# Substitutions at a nanobody interface with a ubiquitin-like domain

A tyrosine on a β-strand marked the middle of the site on the target, a ubiquitin-like domain-containing protein from Nepetoideae. Nearby lay a nonpolar helix face and a cluster of charged side chains. All structures and outcomes described here were computed rather than measured, with binding judged from modelled interfaces.

Target sequence: MEGRATTSGKSRLDQPLQHKTVVAIKSQDGDTAYYRVEREKKIGVLLSIYCKGRNIKKSDVTFIHDGVRIQPTKTFIQLGIKDGDEIDAMVHQNGGGYLC

Starting nanobody (VHH): QVQLVESGGGSVQAGGSLRLSCAASGNTGSLTARGWFRQGPGKEREGVASINFTYDIEYYTDSVKGRFTISQDNAKNTIYLQMNSLKPEDTAMYFCAGSNGSGWGTLKRGNWTYWGRGTQVTVSS

Co-folded model of the target and the binder:
């Protein structure tokens, strides 16, 4: 999955796109989304995209990696997120909402 | 308006590879995302992969993760889907889609505005 090769029919597992990583965001209901993203990007960008795609307010969701609440201003590198890691998305009720 | 035209479909043996192309024309500057959907026999259309142009973030559904790769060539207004390690269950009509809205962070078909006519991919065992 790493690298965007235009060559036909071959594996690209060791392609030079090593500055990107694949991360999963897993909701409470078991829905899992996979993203490939530059490791130097701030994670808040991805979290915002996840929320927009599900019509969830960021204030209604807590994101957790390795049991620790994610600070959105950190990069994937600073958080120590490795290829294939999972982020838990915990939607909470806030002022009369309901779980999605 | 945006027009999307898919190409590159065909028949292949299980384990093989194909590369789909989707050329865009018209008001392509309005697109914030482009992606691929597929519809197999007797199944509902499902999202496969997408790319967000603003942040360069790729999104993949679980069933194709690690096997399919979306890419783009901006000079040609074209996106690609490289499909490796193909399985018979990948047999479907593949559709290119474009979005100019805020819902492109998922592969839900209702958030996509423009659609191609599709290209058939058949994977035989």
């Amino acid at each position: 999955m790493e690298g965007r090769a235009t060559t036909s029919g071959k594996s690209r597992l060791d392609q030079p796109l090593q500055h990107k990583t694949v991360v999963a965001i897993k909701s409470q209901d078991g829905d899992t989304a996979y993203y490939r993203v530059e490791r130097e990007k701030k994670i808040g960008v991805l979290l915002s995209i996840y929320c927009k795609g599900r019509n969830i307010k960021k204030s209604d969701v807590t994101f957790i990696h390795d049991g620790v609440r994610i600070q959105p201003t950190k990069t994937f590198i600073q958080l120590g997120i490795k290829d294939g890691d999972e982020i838990d998305a915990m939607v909470h009720q806030n002022g009369g909402g309901y779980l999605c | 308006q945006v027009q999307l035209v898919e190409s590159g479909g065909g028949s292949v043996q299980a384990g093989g590879s194909l590369r789909l192309s989707c050329a865009a024309s018209g008001n392509t500057g309005s697109l914030t995302a482009r992606g691929w959907f597929r519809q197999g026999p007797g199944k509902e259309r499902e999202g496969v992969a997408s790319i967000n142009f603003t942040y360069d973030i790729e999104y993949y559904t679980d069933s194709v993760k690690g096997r399919f790769t979306i890419s783009q060539d901006n000079a040609k207004n074209t996106i690609y889907l490289q499909m490796n390690s193909l399985k018979p269950e990948d047999t479907a009509m593949y559709f290119c889609a474009g979005s100019n809205g805020s819902g492109w962070g998922t592969l839900k078909r209702g958030n996509w505005t423009y659609w191609g006519r599709g290209t058939q991919v058949t994977v035989s065992s």

Numbering is sequential along each chain, and residues belong to the binder unless labelled as the target's. Each step was made from, and compared with, the best design up to that point, called the parent sequence.

In the starting model, E58 in CDR2 and framework Y60 formed backbone hydrogen bonds with the backbone of target R36 and Y34. Framework D62 and K65 also lay against target Y34, while CDR3 reached the target helix around I49.

## Nonpolar contacts on the strand and helix

The first step, Y59L in CDR2, gave a better predicted binder and was kept. Leucine rested on target A33 and Y35, as tyrosine had, but the pose shifted and G105 gained a backbone hydrogen bond to target R54. A smaller aliphatic side chain may have let the binder settle more comfortably against the strand.

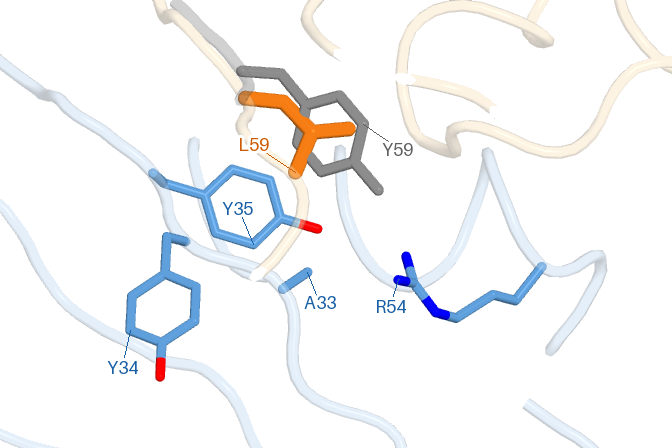
Y59L is shown with the old side chain in gray, the new one in orange and target A33, Y34, Y35 and R54 in blue. Here and below, any dashes link polar atoms that lie close in one sampled model; the discussion ignores those that don't recur across predictions.

G105V in CDR3 ranked worse and was discarded. Valine touched target I49, but the backbone hydrogen bond to target R54 disappeared, as did the contact between I57 and target I49. The new packing apparently did not repay these losses.

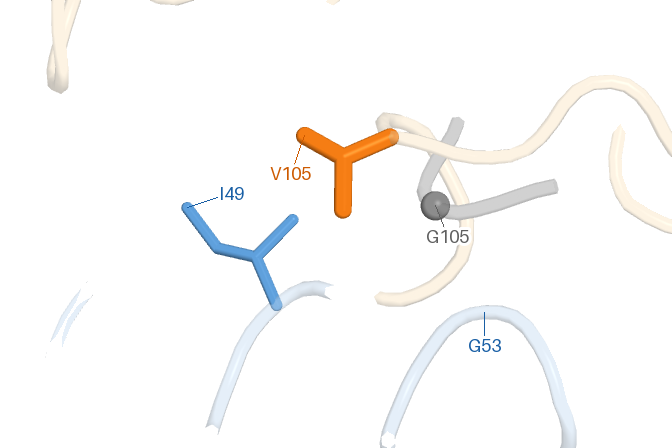
G105V is shown beside target I49 and G53.

With I57V/L59G, predicted binding was far weaker, and the parent sequence stood. Valine kept the contacts of I57 with target Y35, V37 and I49 but no longer reached target L46, while glycine gave up the packing on target A33 and Y35. The pose shifted, adding a salt bridge from K108 to target D31 and breaking the bond from G105 to target R54. Lost nonpolar contact was a likely cause, although neither substitution was tested alone.

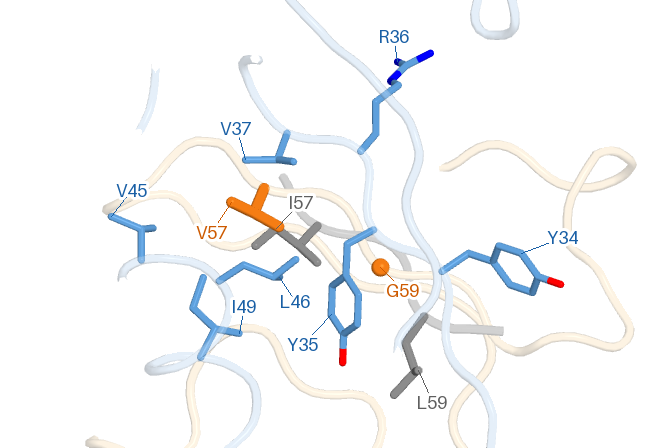
I57V/L59G is shown with target residues including Y35, V37, L46 and I49.

Y55H in CDR2 was predicted to strengthen binding and was carried forward. Histidine, like tyrosine, made a backbone hydrogen bond to target K41 and lay against target V45 and I49. These unchanged contacts did not explain the gain.

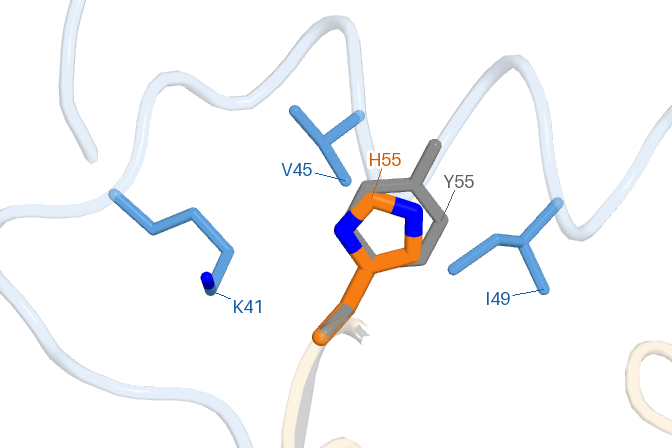
Y55H is shown with target K41, V45 and I49.

## CDR3 against the helix

G105L ranked about the same as the parent sequence and was not adopted. Glycine's backbone hydrogen bonds to target Y35 and R54 gave way to glancing contact with target Y35 and I49. I57 also lost target I49, and T106 and N111 lost target G53. Why these losses cost so little was unclear.

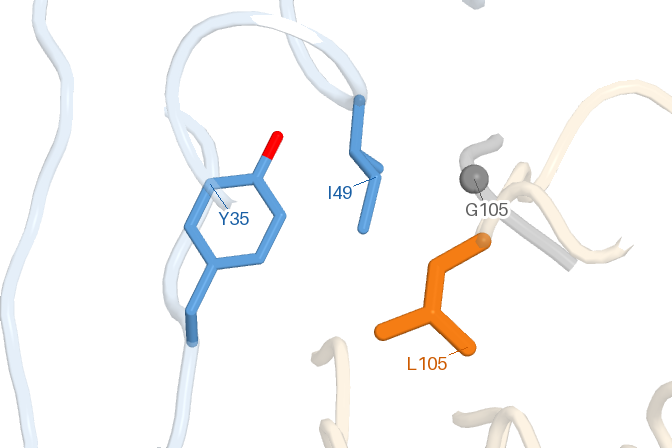
G105L is shown near target Y35 and I49, with the old binder laid onto the new pose.

W104I/G105L outperformed the parent sequence in silico, and both substitutions were kept. Tryptophan had rested on target I49, whereas I104 made no stable target contact. L105 now packed against target Y35 and I49 in place of glycine's hydrogen bonds, and N111 lost its bond to the backbone of target G53. Since G105L alone had been neutral, removing the bulky tryptophan may have made room for leucine.

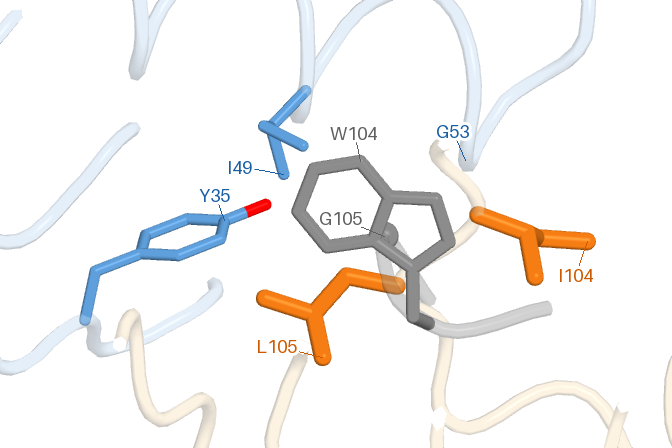
W104I/G105L is shown with target Y35, I49 and G53.

## CDR2 along the strand

D56N/L59F was a poorer predicted binder and was dropped. D56 had formed a salt bridge with target K20 while sitting near the like charge of target E38. Asparagine hydrogen-bonded to both, and phenylalanine kept leucine's contacts with target A33 and Y35. This step could not separate the loss of charge from the added aromatic bulk.

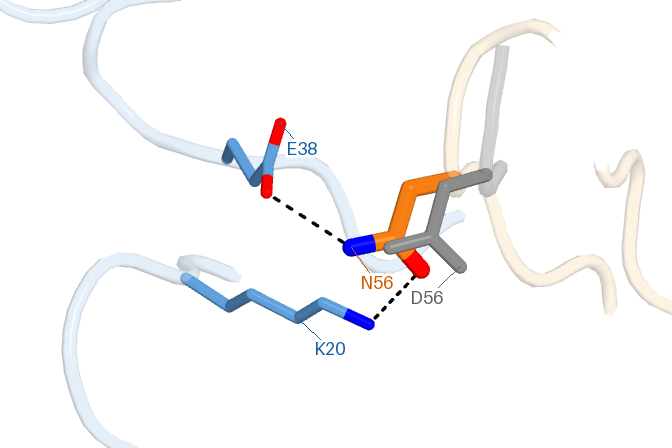
The D56N substitution is shown with target K20 and E38.

Restoring two starting tyrosines through H55Y/L59Y ranked far worse, so neither was retained. Both positions kept their target partners, and only a contact between I57 and target K41 was lost, which did little to explain so large a drop.

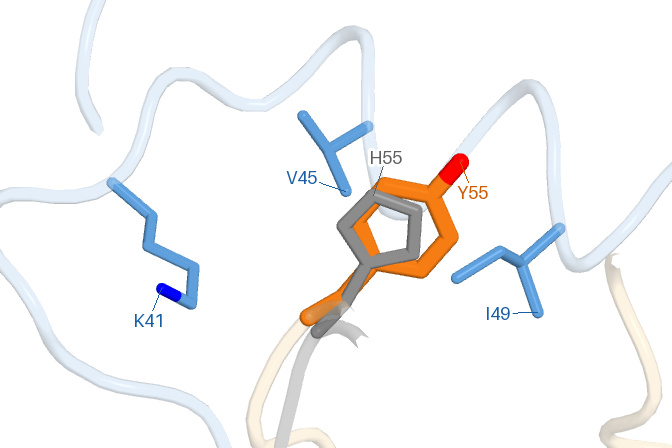
The H55Y substitution is shown with target K41, V45 and I49.

L59Y alone was predicted to weaken binding greatly and was rejected. Tyrosine still lay on target A33 and Y35, so the preference for leucine probably reflected size or shape. Position 59 could therefore have accounted for much of the preceding loss.

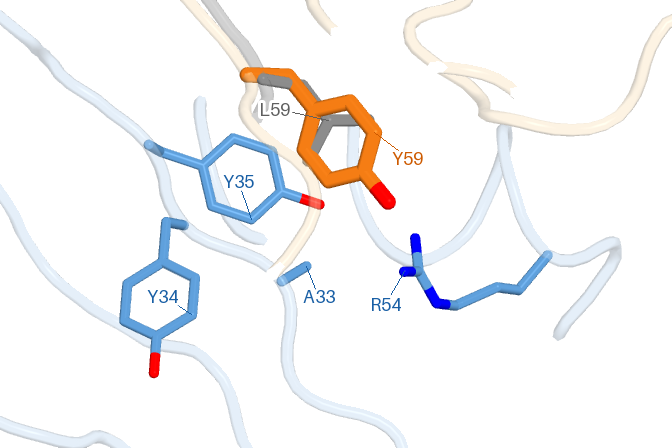
L59Y is shown with target A33, Y34, Y35 and R54.

## Charged residues of the site

G103K in CDR3 underperformed in silico and was set aside. Glycine had grazed target I49 and K52, and lysine only grazed the latter. Placing one positive charge near another may have been unfavorable, although the contact was marginal.

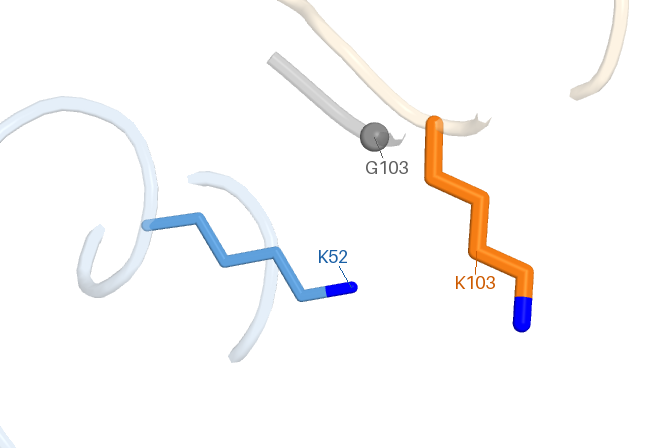
G103K is shown beside target K52.

E58L made a far poorer predicted binder and was not kept. Glutamate had formed salt bridges with target K20 and R36, besides packing against that arginine and pairing with its backbone. The variant could not be placed reliably on the target, so its contacts were unknown. Leucine cannot form either salt bridge, which plausibly explained the loss.

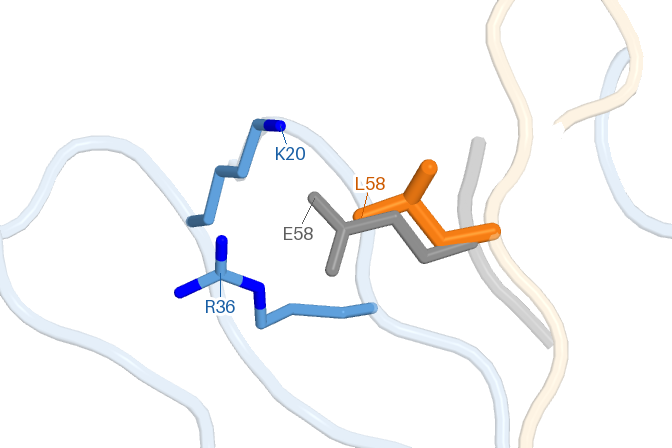
E58L is shown near target K20 and R36, with the variant laid onto the earlier design's pose.

For D56K/E58W, predicted binding was much weaker, and the pair was discarded. K56 lost the salt bridge to target K20 and only brushed target R36 and E38. Tryptophan kept the backbone pairing and lay against target K20 and R36, but without glutamate's salt bridges. Packing apparently could not replace charge pairing, although the share of each substitution was unresolved.

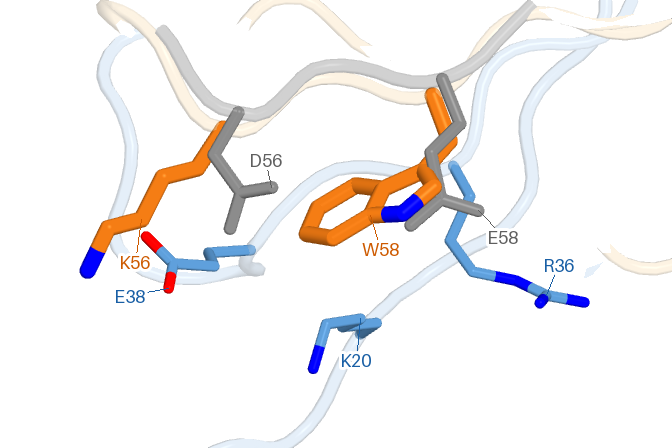
D56K/E58W is shown with target K20, R36 and E38.

E58D/L59Y ranked far worse, leaving the parent sequence unchanged. The shorter aspartate preserved the interactions with target R36 but lost the salt bridge to target K20, and tyrosine again contacted target A33 and Y35. Because L59Y alone had caused a large drop, the cost of aspartate remained uncertain.

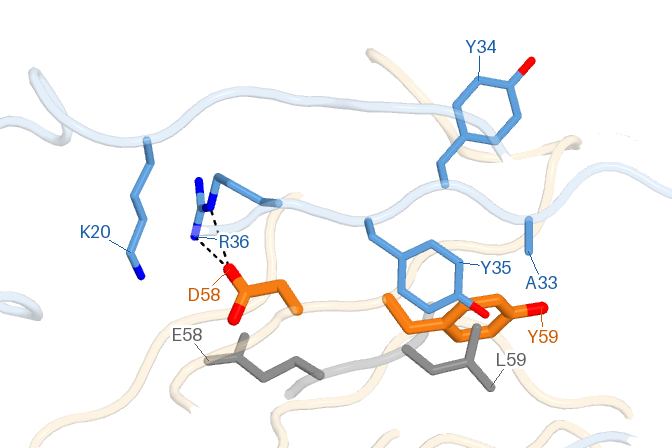
E58D/L59Y is shown with target K20, A33, Y34, Y35 and R36.

## The helix face and its rim

L105I was predicted to weaken binding and was not retained. Leucine had spanned target Y35 and I49, whereas isoleucine reached only the latter. Together with the valine result, this suggested that branching next to the backbone suited position 105 poorly.

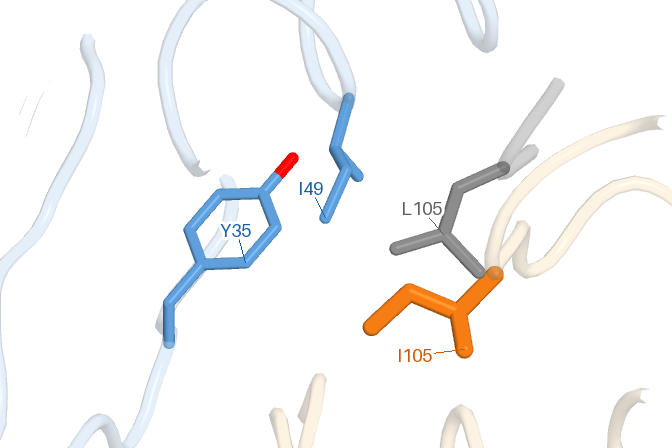
L105I is shown with target Y35 and I49.

S102V in CDR3 left predicted binding essentially unchanged, and serine stayed. Both side chains made only slight contact with target K52, consistent with a peripheral position.

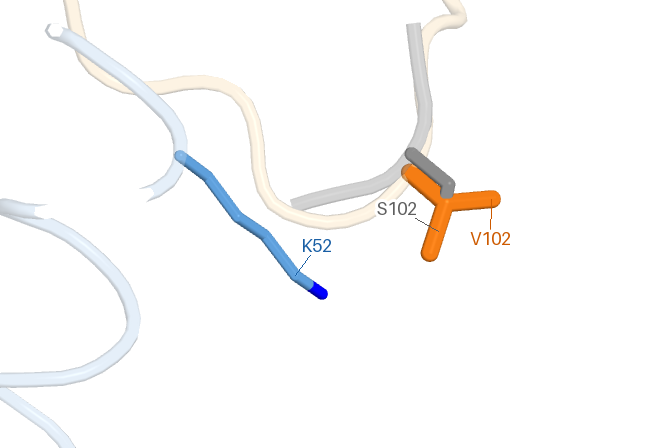
S102V is shown beside target K52.

N52H in CDR2 ranked better and entered the parent sequence. Asparagine had scarcely reached target I49, whereas the histidine ring packed against it. D56 also gained a backbone hydrogen bond to target K20, while L105 lost contact with target Y35. Fuller coverage of the helix and the added bond may have outweighed that loss.

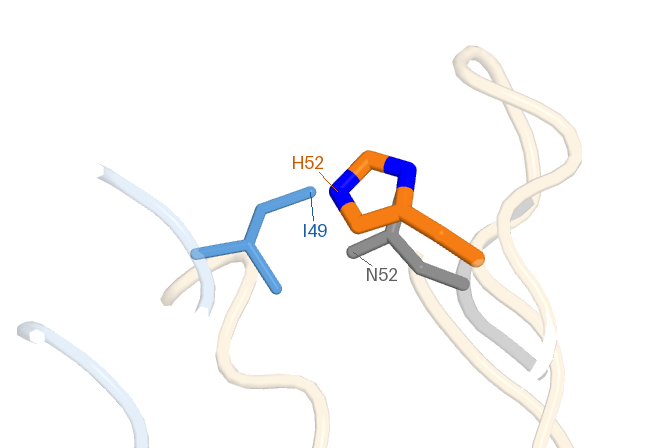
N52H is shown beside target I49.

## The edge of the charged cluster

D56N alone ranked about level with the parent sequence and was not adopted. Asparagine kept the backbone hydrogen bond to target K20 and lost the salt bridge, but replaced the like-charge approach to target E38 with a hydrogen bond. These effects may have cancelled. The result pointed to phenylalanine as the liability in D56N/L59F, although the parent sequence had since changed.

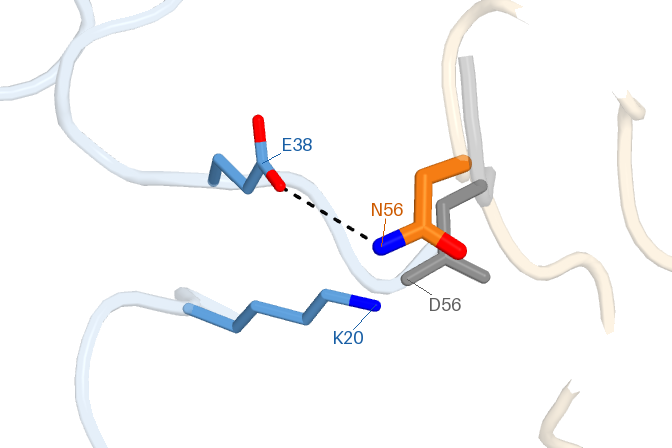
D56N is shown with target K20 and E38.

## The whole interface

The best design carried N52H/Y55H/Y59L/W104I/G105L. It was a far better predicted binder than the starting nanobody, and its interface was modelled with confidence.

Final sequence: QVQLVESGGGSVQAGGSLRLSCAASGNTGSLTARGWFRQGPGKEREGVASIHFTHDIELYTDSVKGRFTISQDNAKNTIYLQMNSLKPEDTAMYFCAGSNGSGILTLKRGNWTYWGRGTQVTVSS

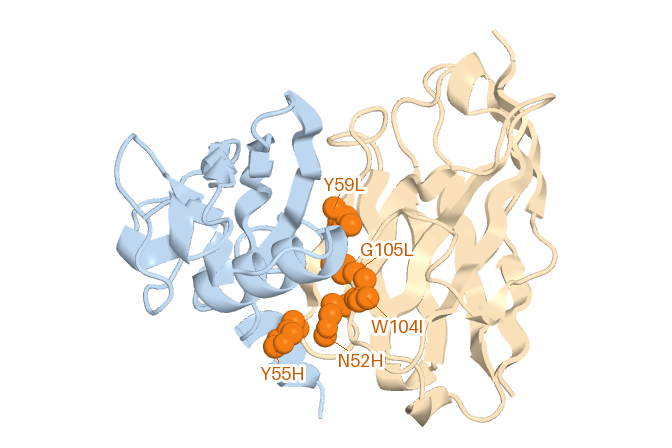
The final complex is shown with the target in pale blue, the binder in pale orange and side chains that differ from the start as orange spheres.

The predictions favored a binder that paired with the target strand through the backbones of positions 58 and 60, with glutamate at 58 bridging target K20 and R36. Position 56 accepted either aspartate or asparagine. Against target A33 and Y35, leucine was the preferred residue at 59. On the helix, the favored arrangement surrounded target I49 with histidines at 52 and 55 and leucine at 105, the last accompanied by isoleucine in place of tryptophan at 104. I57 supplied nonpolar contact with target V37 and L46.

The predictions argued against removing the acid at 58, placing tyrosine at 59, using β-branched residues at 105 or putting lysine at 103 near target K52. Phenylalanine or glycine at 59, valine at 57 and lysine at 56 also appeared in poorer predicted binders, but only alongside other substitutions, so the case against each was less certain.